Side-chain changes in a minibinder against KIF-binding protein

The site on this molluscan KIF-binding protein posed a mixed chemical problem: a long, mostly helical surface on which nonpolar side chains lay among charged ones. A binder had to cover the former without leaving the latter buried and unpaired. All structures and binding effects here were computed, and experiments would be needed to confirm them.

Target sequence: MSFIEKGNDLLEEASILAQSGDFEDATGYKELARTLKKHLQDFTHRLEATRERIESTTKCYHLLDKSYEWALEAMKYVASMKMDHSTTLEGLEKLLRSLELYLRHHPAMTEATFASMSELAQQLQNDKLLEQCRVAKARCVETNNLLNLRLGTLRRAKEKMLREQNLQPSNSFSSHIEALNGLMLRILIR

Starting binder: SKIFEKFGGSDKQFRKFIIKTLAQDFKIEVKIDPDDEAKKEAYDELKEVTGDDELADKLYNAFIND

The 66-residue binder laid its first helix along the site. Each variant was built on, and compared with, the best design so far, termed the baseline.

1. The changes p.Asp33Ala and p.Leu46Ile replaced a loop residue and a second-helix residue of the binder, neither in steady contact with the target. The variant was predicted to boost binding and became the baseline. The binder shifted, but neither new residue engaged the target, so the contacts left the gain unexplained.

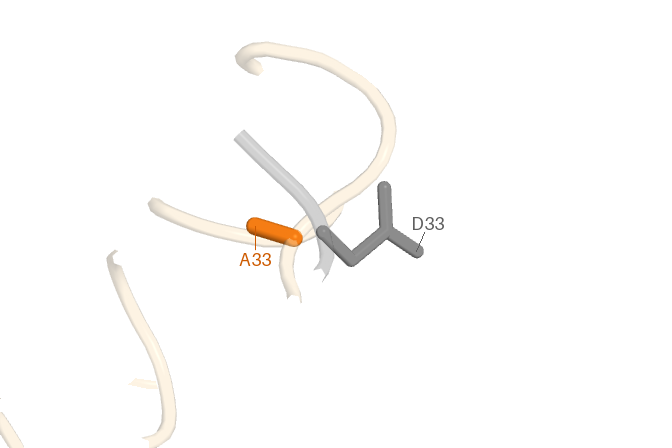
The p.Asp33Ala site with the old binder overlaid on the new pose, old side chain gray and new orange; target residues, blue in the close-ups, were too distant to be drawn here. Throughout, dashed lines are the polar contacts of just the one model drawn; the discussion ignores those that don't recur across predictions.

2. In p.Ile28Phe with p.Glu41Gln, binder Ile28 had rested on target Thr153, while Glu41 had no steady partner. The pair was computed to be unfavorable and was dropped. Phe28 added target Met83 and Leu154, and Gln41 reached Arg156. However, the binder moved and its Glu29 lost a hydrogen bond to target Thr153, perhaps offsetting the added packing.

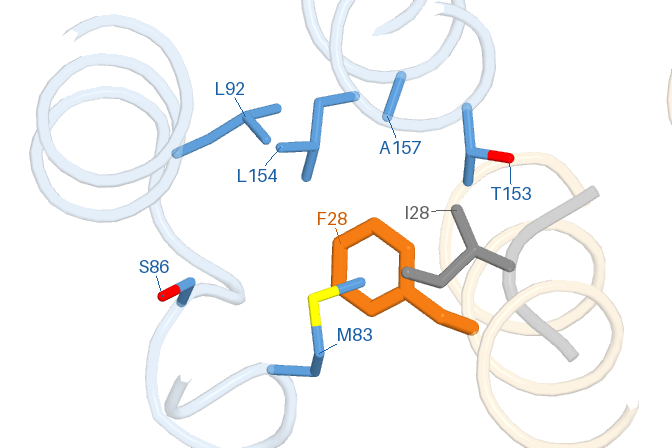
The p.Ile28Phe change with target Met83, Thr153 and Leu154.

3. Next, p.Lys31Glu and p.Phe63Leu altered first- and third-helix binder positions without steady target contacts. Predicted binding was essentially unchanged, and the baseline stood. Both positions stayed off the interface, although in a shifted pose binder Arg15 reached the target's C-terminal end and Glu45 left target Leu149 and Arg156.

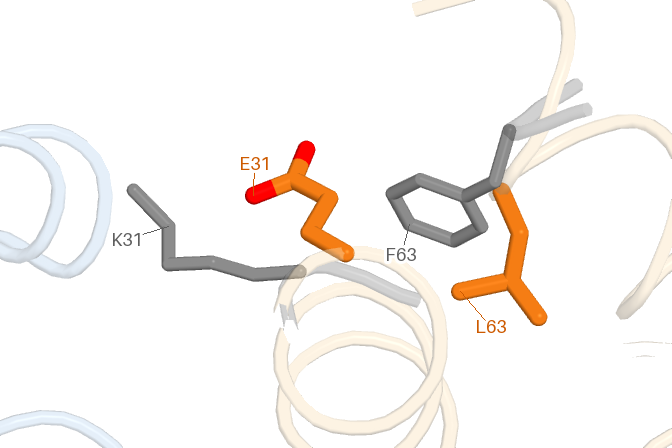
The p.Lys31Glu and p.Phe63Leu changes, old binder overlaid on the new pose, with no target residue near enough to draw.

4. The changes p.Gln24Glu and p.Asp25Ser concerned two binder partners of target Arg150: Gln24 had hydrogen-bonded to it and touched Met83, and Asp25 had formed a salt bridge and touched Thr153. The pair was computed to be neutral and was not retained. Glu24 took over the salt bridge and Ser25 supplied a hydrogen bond, so the positions apparently traded roles.

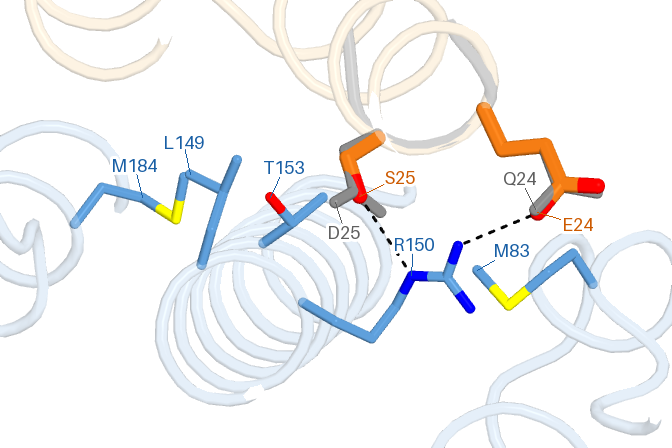
The p.Gln24Glu and p.Asp25Ser changes with target Met83, Arg150 and Thr153.

5. With p.Gln24Arg came p.Ile32Tyr. Binder Gln24 had contacted target Met83 and Arg150, and Ile32 had lain against Arg156, Ala157 and Lys160. A large predicted loss ruled the variant out. Arg24 made no hydrogen bond to target Arg150, and Tyr32 lacked the Arg156 contact. Placing a positive charge near Arg150 was a plausible cause.

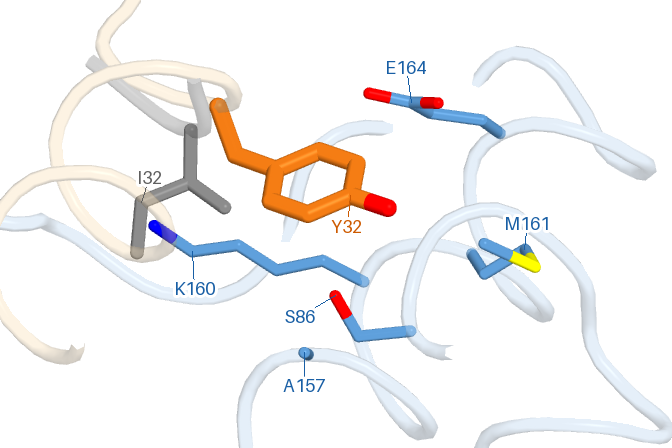
The p.Ile32Tyr change, old binder overlaid on the new pose, with target Ala157 and Lys160.

6. Before p.Phe17Leu and p.Ile28Tyr, binder Phe17 had covered target Met75, Val78 and Leu146, and Ile28 had touched Thr153. The variant was predicted to strengthen binding, and both changes entered the baseline. In the new pose, Leu17 met target Met75 and Lys76. Tyr28 lay against Met83, Thr153 and Ala157 and hydrogen-bonded to both the side chain and backbone of target Ser86. Anchoring this loop may have helped, though the two contributions were not separated.

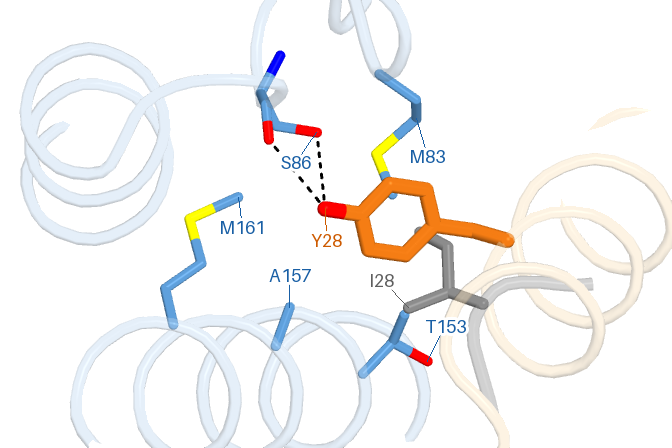
The p.Ile28Tyr change with target Met83, Ser86, Thr153 and Ala157.

7. The pair p.Phe14Trp and p.Leu17Phe enlarged binder Phe14, seated among target Ala71, Leu72, Met75 and Arg139, and Leu17, beside Met75 and Lys76. It was predicted to diminish binding sharply and was discarded. Trp14 hydrogen-bonded to target Glu142 but left Ala71 and Leu72, while Phe17 regained its original contacts. The added bulk may have displaced the helix.

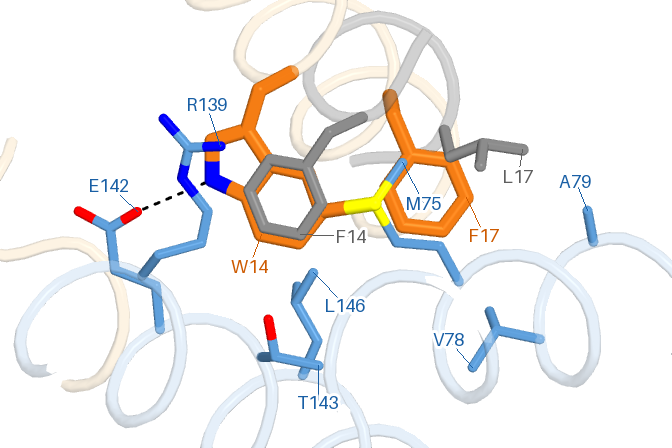
The p.Phe14Trp and p.Leu17Phe changes with target Met75, Val78, Arg139, Glu142 and Leu146.

8. Two amides became acids in p.Gln13Glu and p.Gln24Glu. Binder Gln13 had touched target Leu72, and Gln24 now hydrogen-bonded to Arg150 and the Ala79 backbone. The result was a large predicted loss, leaving the baseline in place. Glu13 and Glu24 formed salt bridges with target Lys76 and Arg150, respectively, but the Leu72 and Ala79 contacts disappeared. Glutamate cannot donate a hydrogen bond to a backbone carbonyl, which probably mattered more than in variant 4, whose baseline lacked the Ala79 bond.

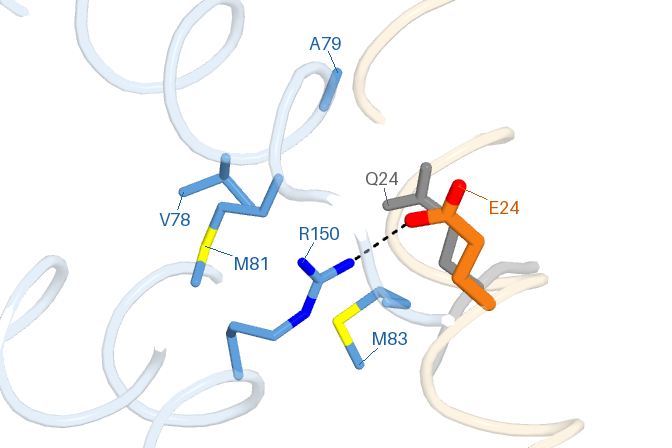
The p.Gln24Glu change with target Ala79 and Arg150.

9. In p.Phe14Trp with p.Tyr28Phe, the old binder residues had occupied the pocket by target Met75 and bonded to target Ser86, respectively. The combination was computed to be strongly unfavorable and was set aside. Trp14 kept the pocket contacts and added a hydrogen bond to target Thr143. Phe28 kept its packing but, lacking a hydroxyl, lost both Ser86 bonds, a likely cost.

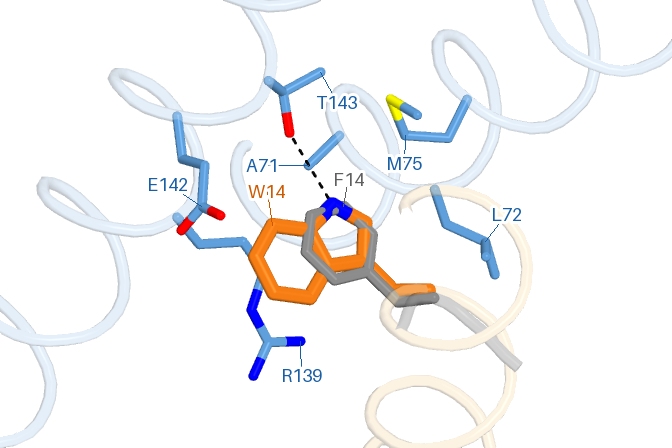
The p.Phe14Trp change with target Ala71, Leu72, Met75 and Thr143.

10. Here p.Phe14Trp, in the same pocket, accompanied p.Ile18Leu, where binder Ile18 had touched target Glu142 and Leu146. The variant was predicted to weaken binding greatly and was not kept. Trp14 again bonded to target Thr143, and Leu18 exchanged Glu142 for Met75. Binder Thr21 lost target Met75 and Glu29 lost its Thr153 hydrogen bond, suggesting a poorer fit along the helix.

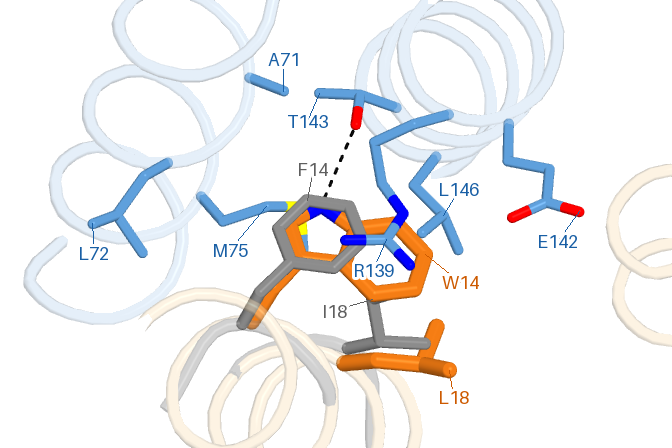
The p.Phe14Trp and p.Ile18Leu changes with target Met75, Glu142, Thr143 and Leu146.

11. The changes p.Ile3Gln and p.Arg15Tyr replaced binder Ile3, against target Tyr61, and Arg15, which had paired with Glu142 despite lying near Arg139. A large predicted loss followed, and neither was retained. Gln3 moved to target Asp65, and Tyr15 found no steady partner. Losing either the nonpolar contact or the salt bridge could have been responsible.

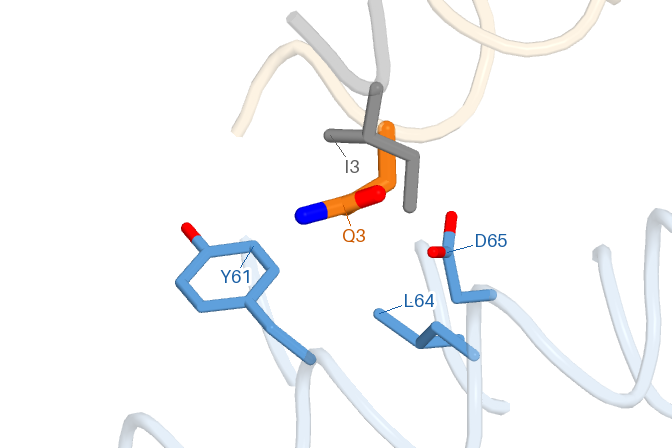
The p.Ile3Gln change with target Tyr61 and Asp65.

12. Combining p.Phe14Trp with p.Gln24Glu altered the binder's occupant of the target Met75 pocket and its link between target Ala79 and Arg150. This was computed to be highly unfavorable, so the baseline stood. Trp14 lost target Leu72, Glu24 held only Arg150, and the binder's N-terminal region slipped from target Tyr61, Asp65 and Gln132. Tryptophan's recurring association with losses suggested that it was too large, although it was never tested alone.

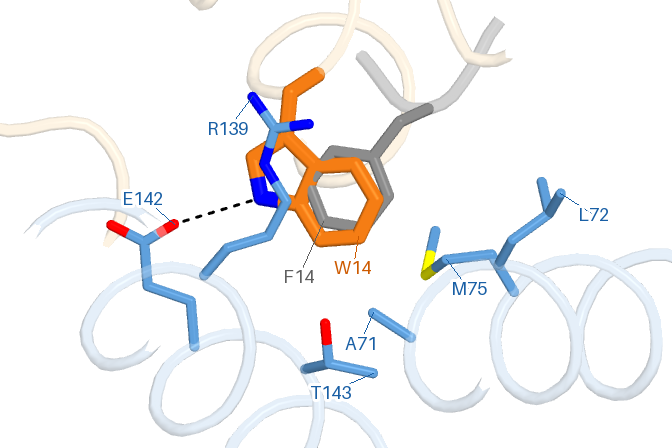
The p.Phe14Trp change with target Ala71, Leu72, Met75 and Arg139.

13. In p.Tyr28Phe with p.Glu41Gln, binder Tyr28 had bonded to target Ser86, whereas Glu41 had no steady contact. The pair was predicted to diminish binding markedly and was dropped. Phe28 still packed in the same place but without hydrogen bonds, and Gln41 stayed off the interface. The missing hydroxyl was therefore the likeliest cause.

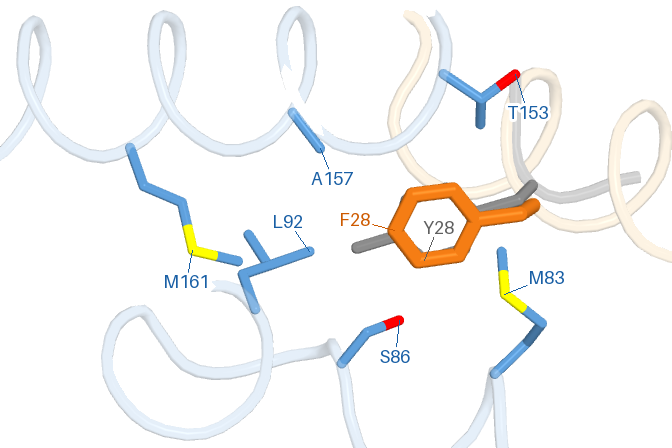
The p.Tyr28Phe change with target Met83, Ser86, Thr153 and Ala157.

14. The changes p.Gln13Glu and p.Phe14Tyr involved binder neighbors that had both touched target Leu72, with Phe14 also on Ala71, Met75 and Arg139. No appreciable change in binding was predicted, and the baseline was kept. Both retained their packing. Glu13 paired with target Lys76, and Tyr14 hydrogen-bonded to Glu142, Thr143 and the Arg139 backbone. These bonds may only have repaid the cost of removing water from polar groups. The tolerance of Glu13 here further implicated Glu24 in variant 8.

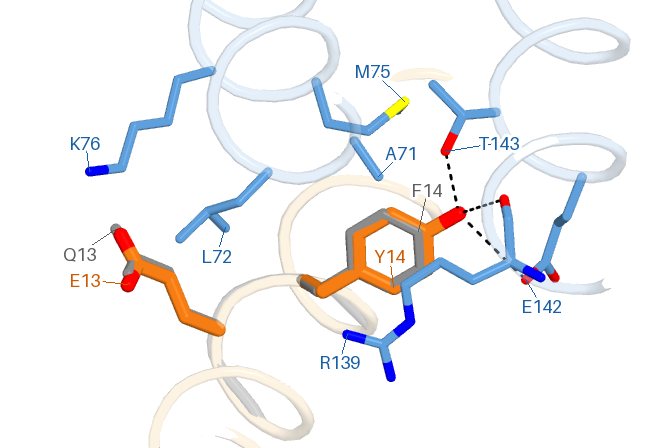
The p.Gln13Glu and p.Phe14Tyr changes with target Leu72, Lys76, Arg139, Glu142 and Thr143.

15. Before p.Arg15Asn and p.Gln24Trp, binder Arg15 had paired with target Glu142, and Gln24 had bridged Ala79 and Arg150. The variant was predicted to weaken binding substantially and was discarded. Asn15 had no steady contact. Trp24 lay against target Met83 and Arg150 and bonded to the Met81 backbone in a shifted pose, which apparently did not replace the original polar links.

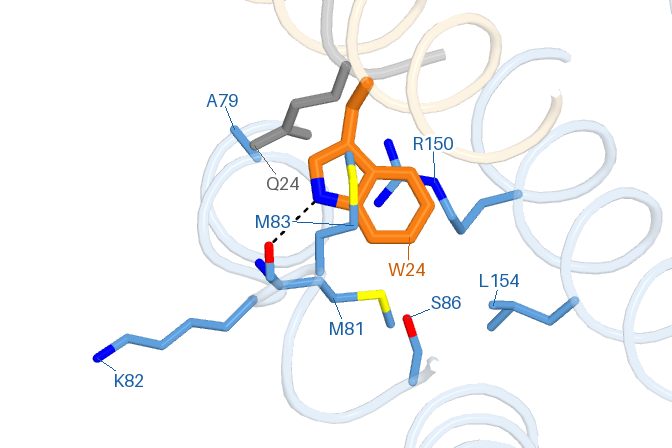
The p.Gln24Trp change with target Ala79, Met81, Met83 and Arg150.

16. The pair p.Leu17Lys and p.Lys31Thr replaced binder Leu17, on target Met75 and Lys76, and Lys31, which had grazed Thr87. It gave a large predicted loss and was not adopted. The binder moved, Lys17 only brushed target Met75, and Thr31 made no steady contact. A positive charge probably fitted poorly between a methionine and another lysine.

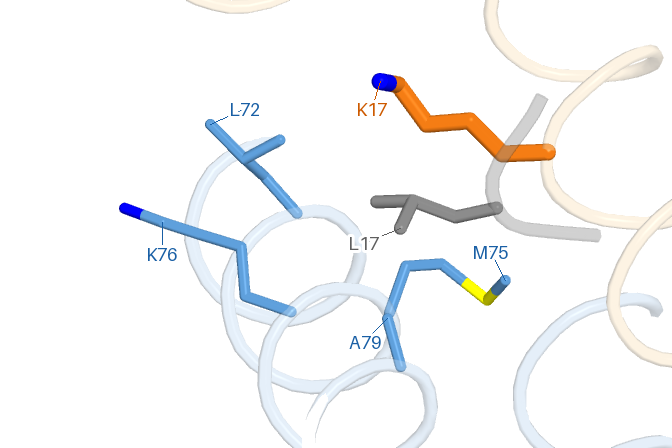
The p.Leu17Lys change with target Met75 and Lys76.

17. In p.Lys20Tyr with p.Thr21Leu, binder Lys20 had rested on target Ala79, and Thr21 on Met75 and Val78. The changes were computed to be strongly unfavorable and were abandoned. Tyr20 lost contact, while Leu21 added target Ala79 and Leu146. The binder's N-terminal region lost several contacts, suggesting that extra central bulk had repositioned the helix.

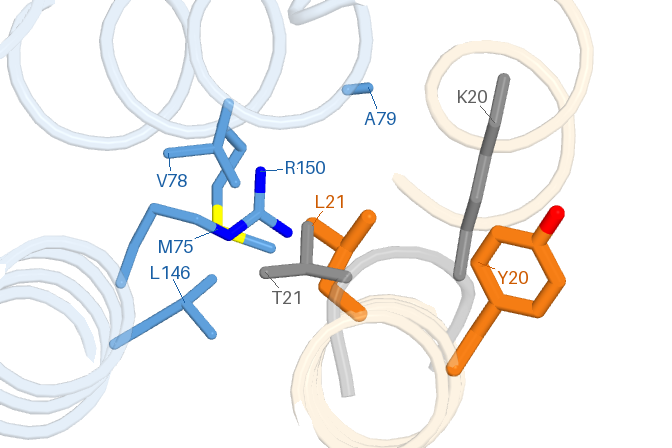
The p.Lys20Tyr and p.Thr21Leu changes with target Met75, Val78, Ala79 and Leu146.

18. The changes p.Gln13Lys and p.Asp25Met replaced binder Gln13, on target Leu72, and Asp25, which had touched Leu149 and paired with Arg150. A large predicted loss left the baseline standing. The complex could not be modelled reliably, so the new contacts were unknown. Repulsion from target Lys76 and the absence of an acid for Arg150 were tentative explanations.

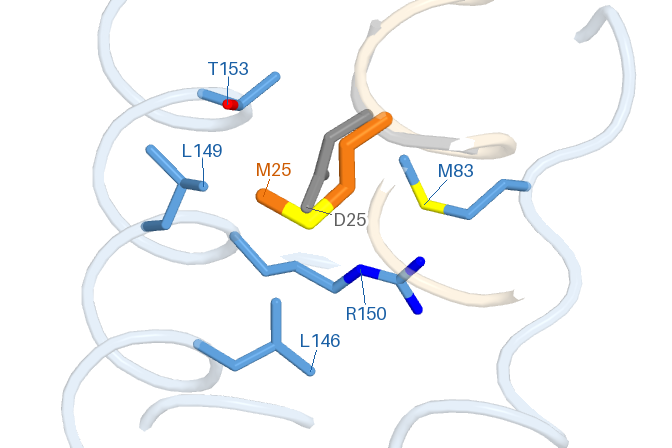
The p.Asp25Met change with target Leu149, Arg150 and Thr153.

The best design was variant 6, carrying p.Phe17Leu, p.Ile28Tyr, p.Asp33Ala and p.Leu46Ile. It was predicted to bind far more strongly than the starting binder, with a confidently modelled interface.

Final binder: SKIFEKFGGSDKQFRKLIIKTLAQDFKYEVKIAPDDEAKKEAYDEIKEVTGDDELADKLYNAFIND

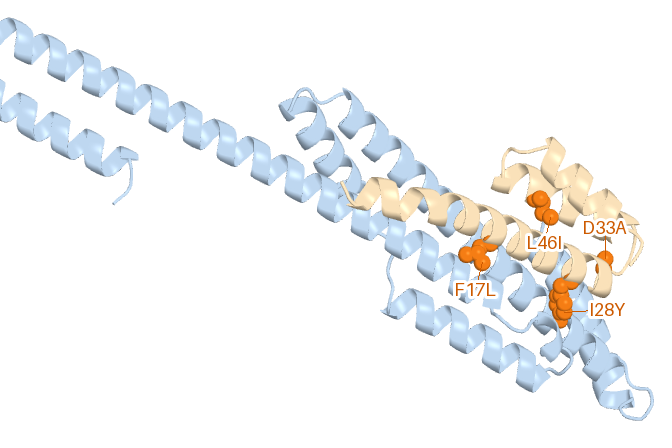
The final complex, target pale blue and binder pale orange, with side chains differing from the start as orange spheres.

Because changes came in pairs, preferences at single positions remained inferences. The predictions favored a first helix with nonpolar side chains of moderate size at its center: Phe or Tyr at binder position 14 in the pocket by target Met75, Leu at 17, Ile at 18 and the small Thr at 21. At position 28 they favored Tyr, whose ring packed while its hydroxyl reached target Ser86. Ile3 and Ile32 covered the ends of the site.

Among polar binder residues, the predictions favored Arg15 opposite target Glu142, Gln24 linking the target Ala79 backbone to Arg150, and an acid near Arg150, supplied by Asp25. Choices to avoid, each associated with predicted losses, included Trp at 14, Lys at 17, greater bulk at 20 and 21, Arg or Trp at 24, and Phe at 28, as well as Glu at 24 once the Ala79 bond had formed. Additional contacts alone did not ensure a predicted gain.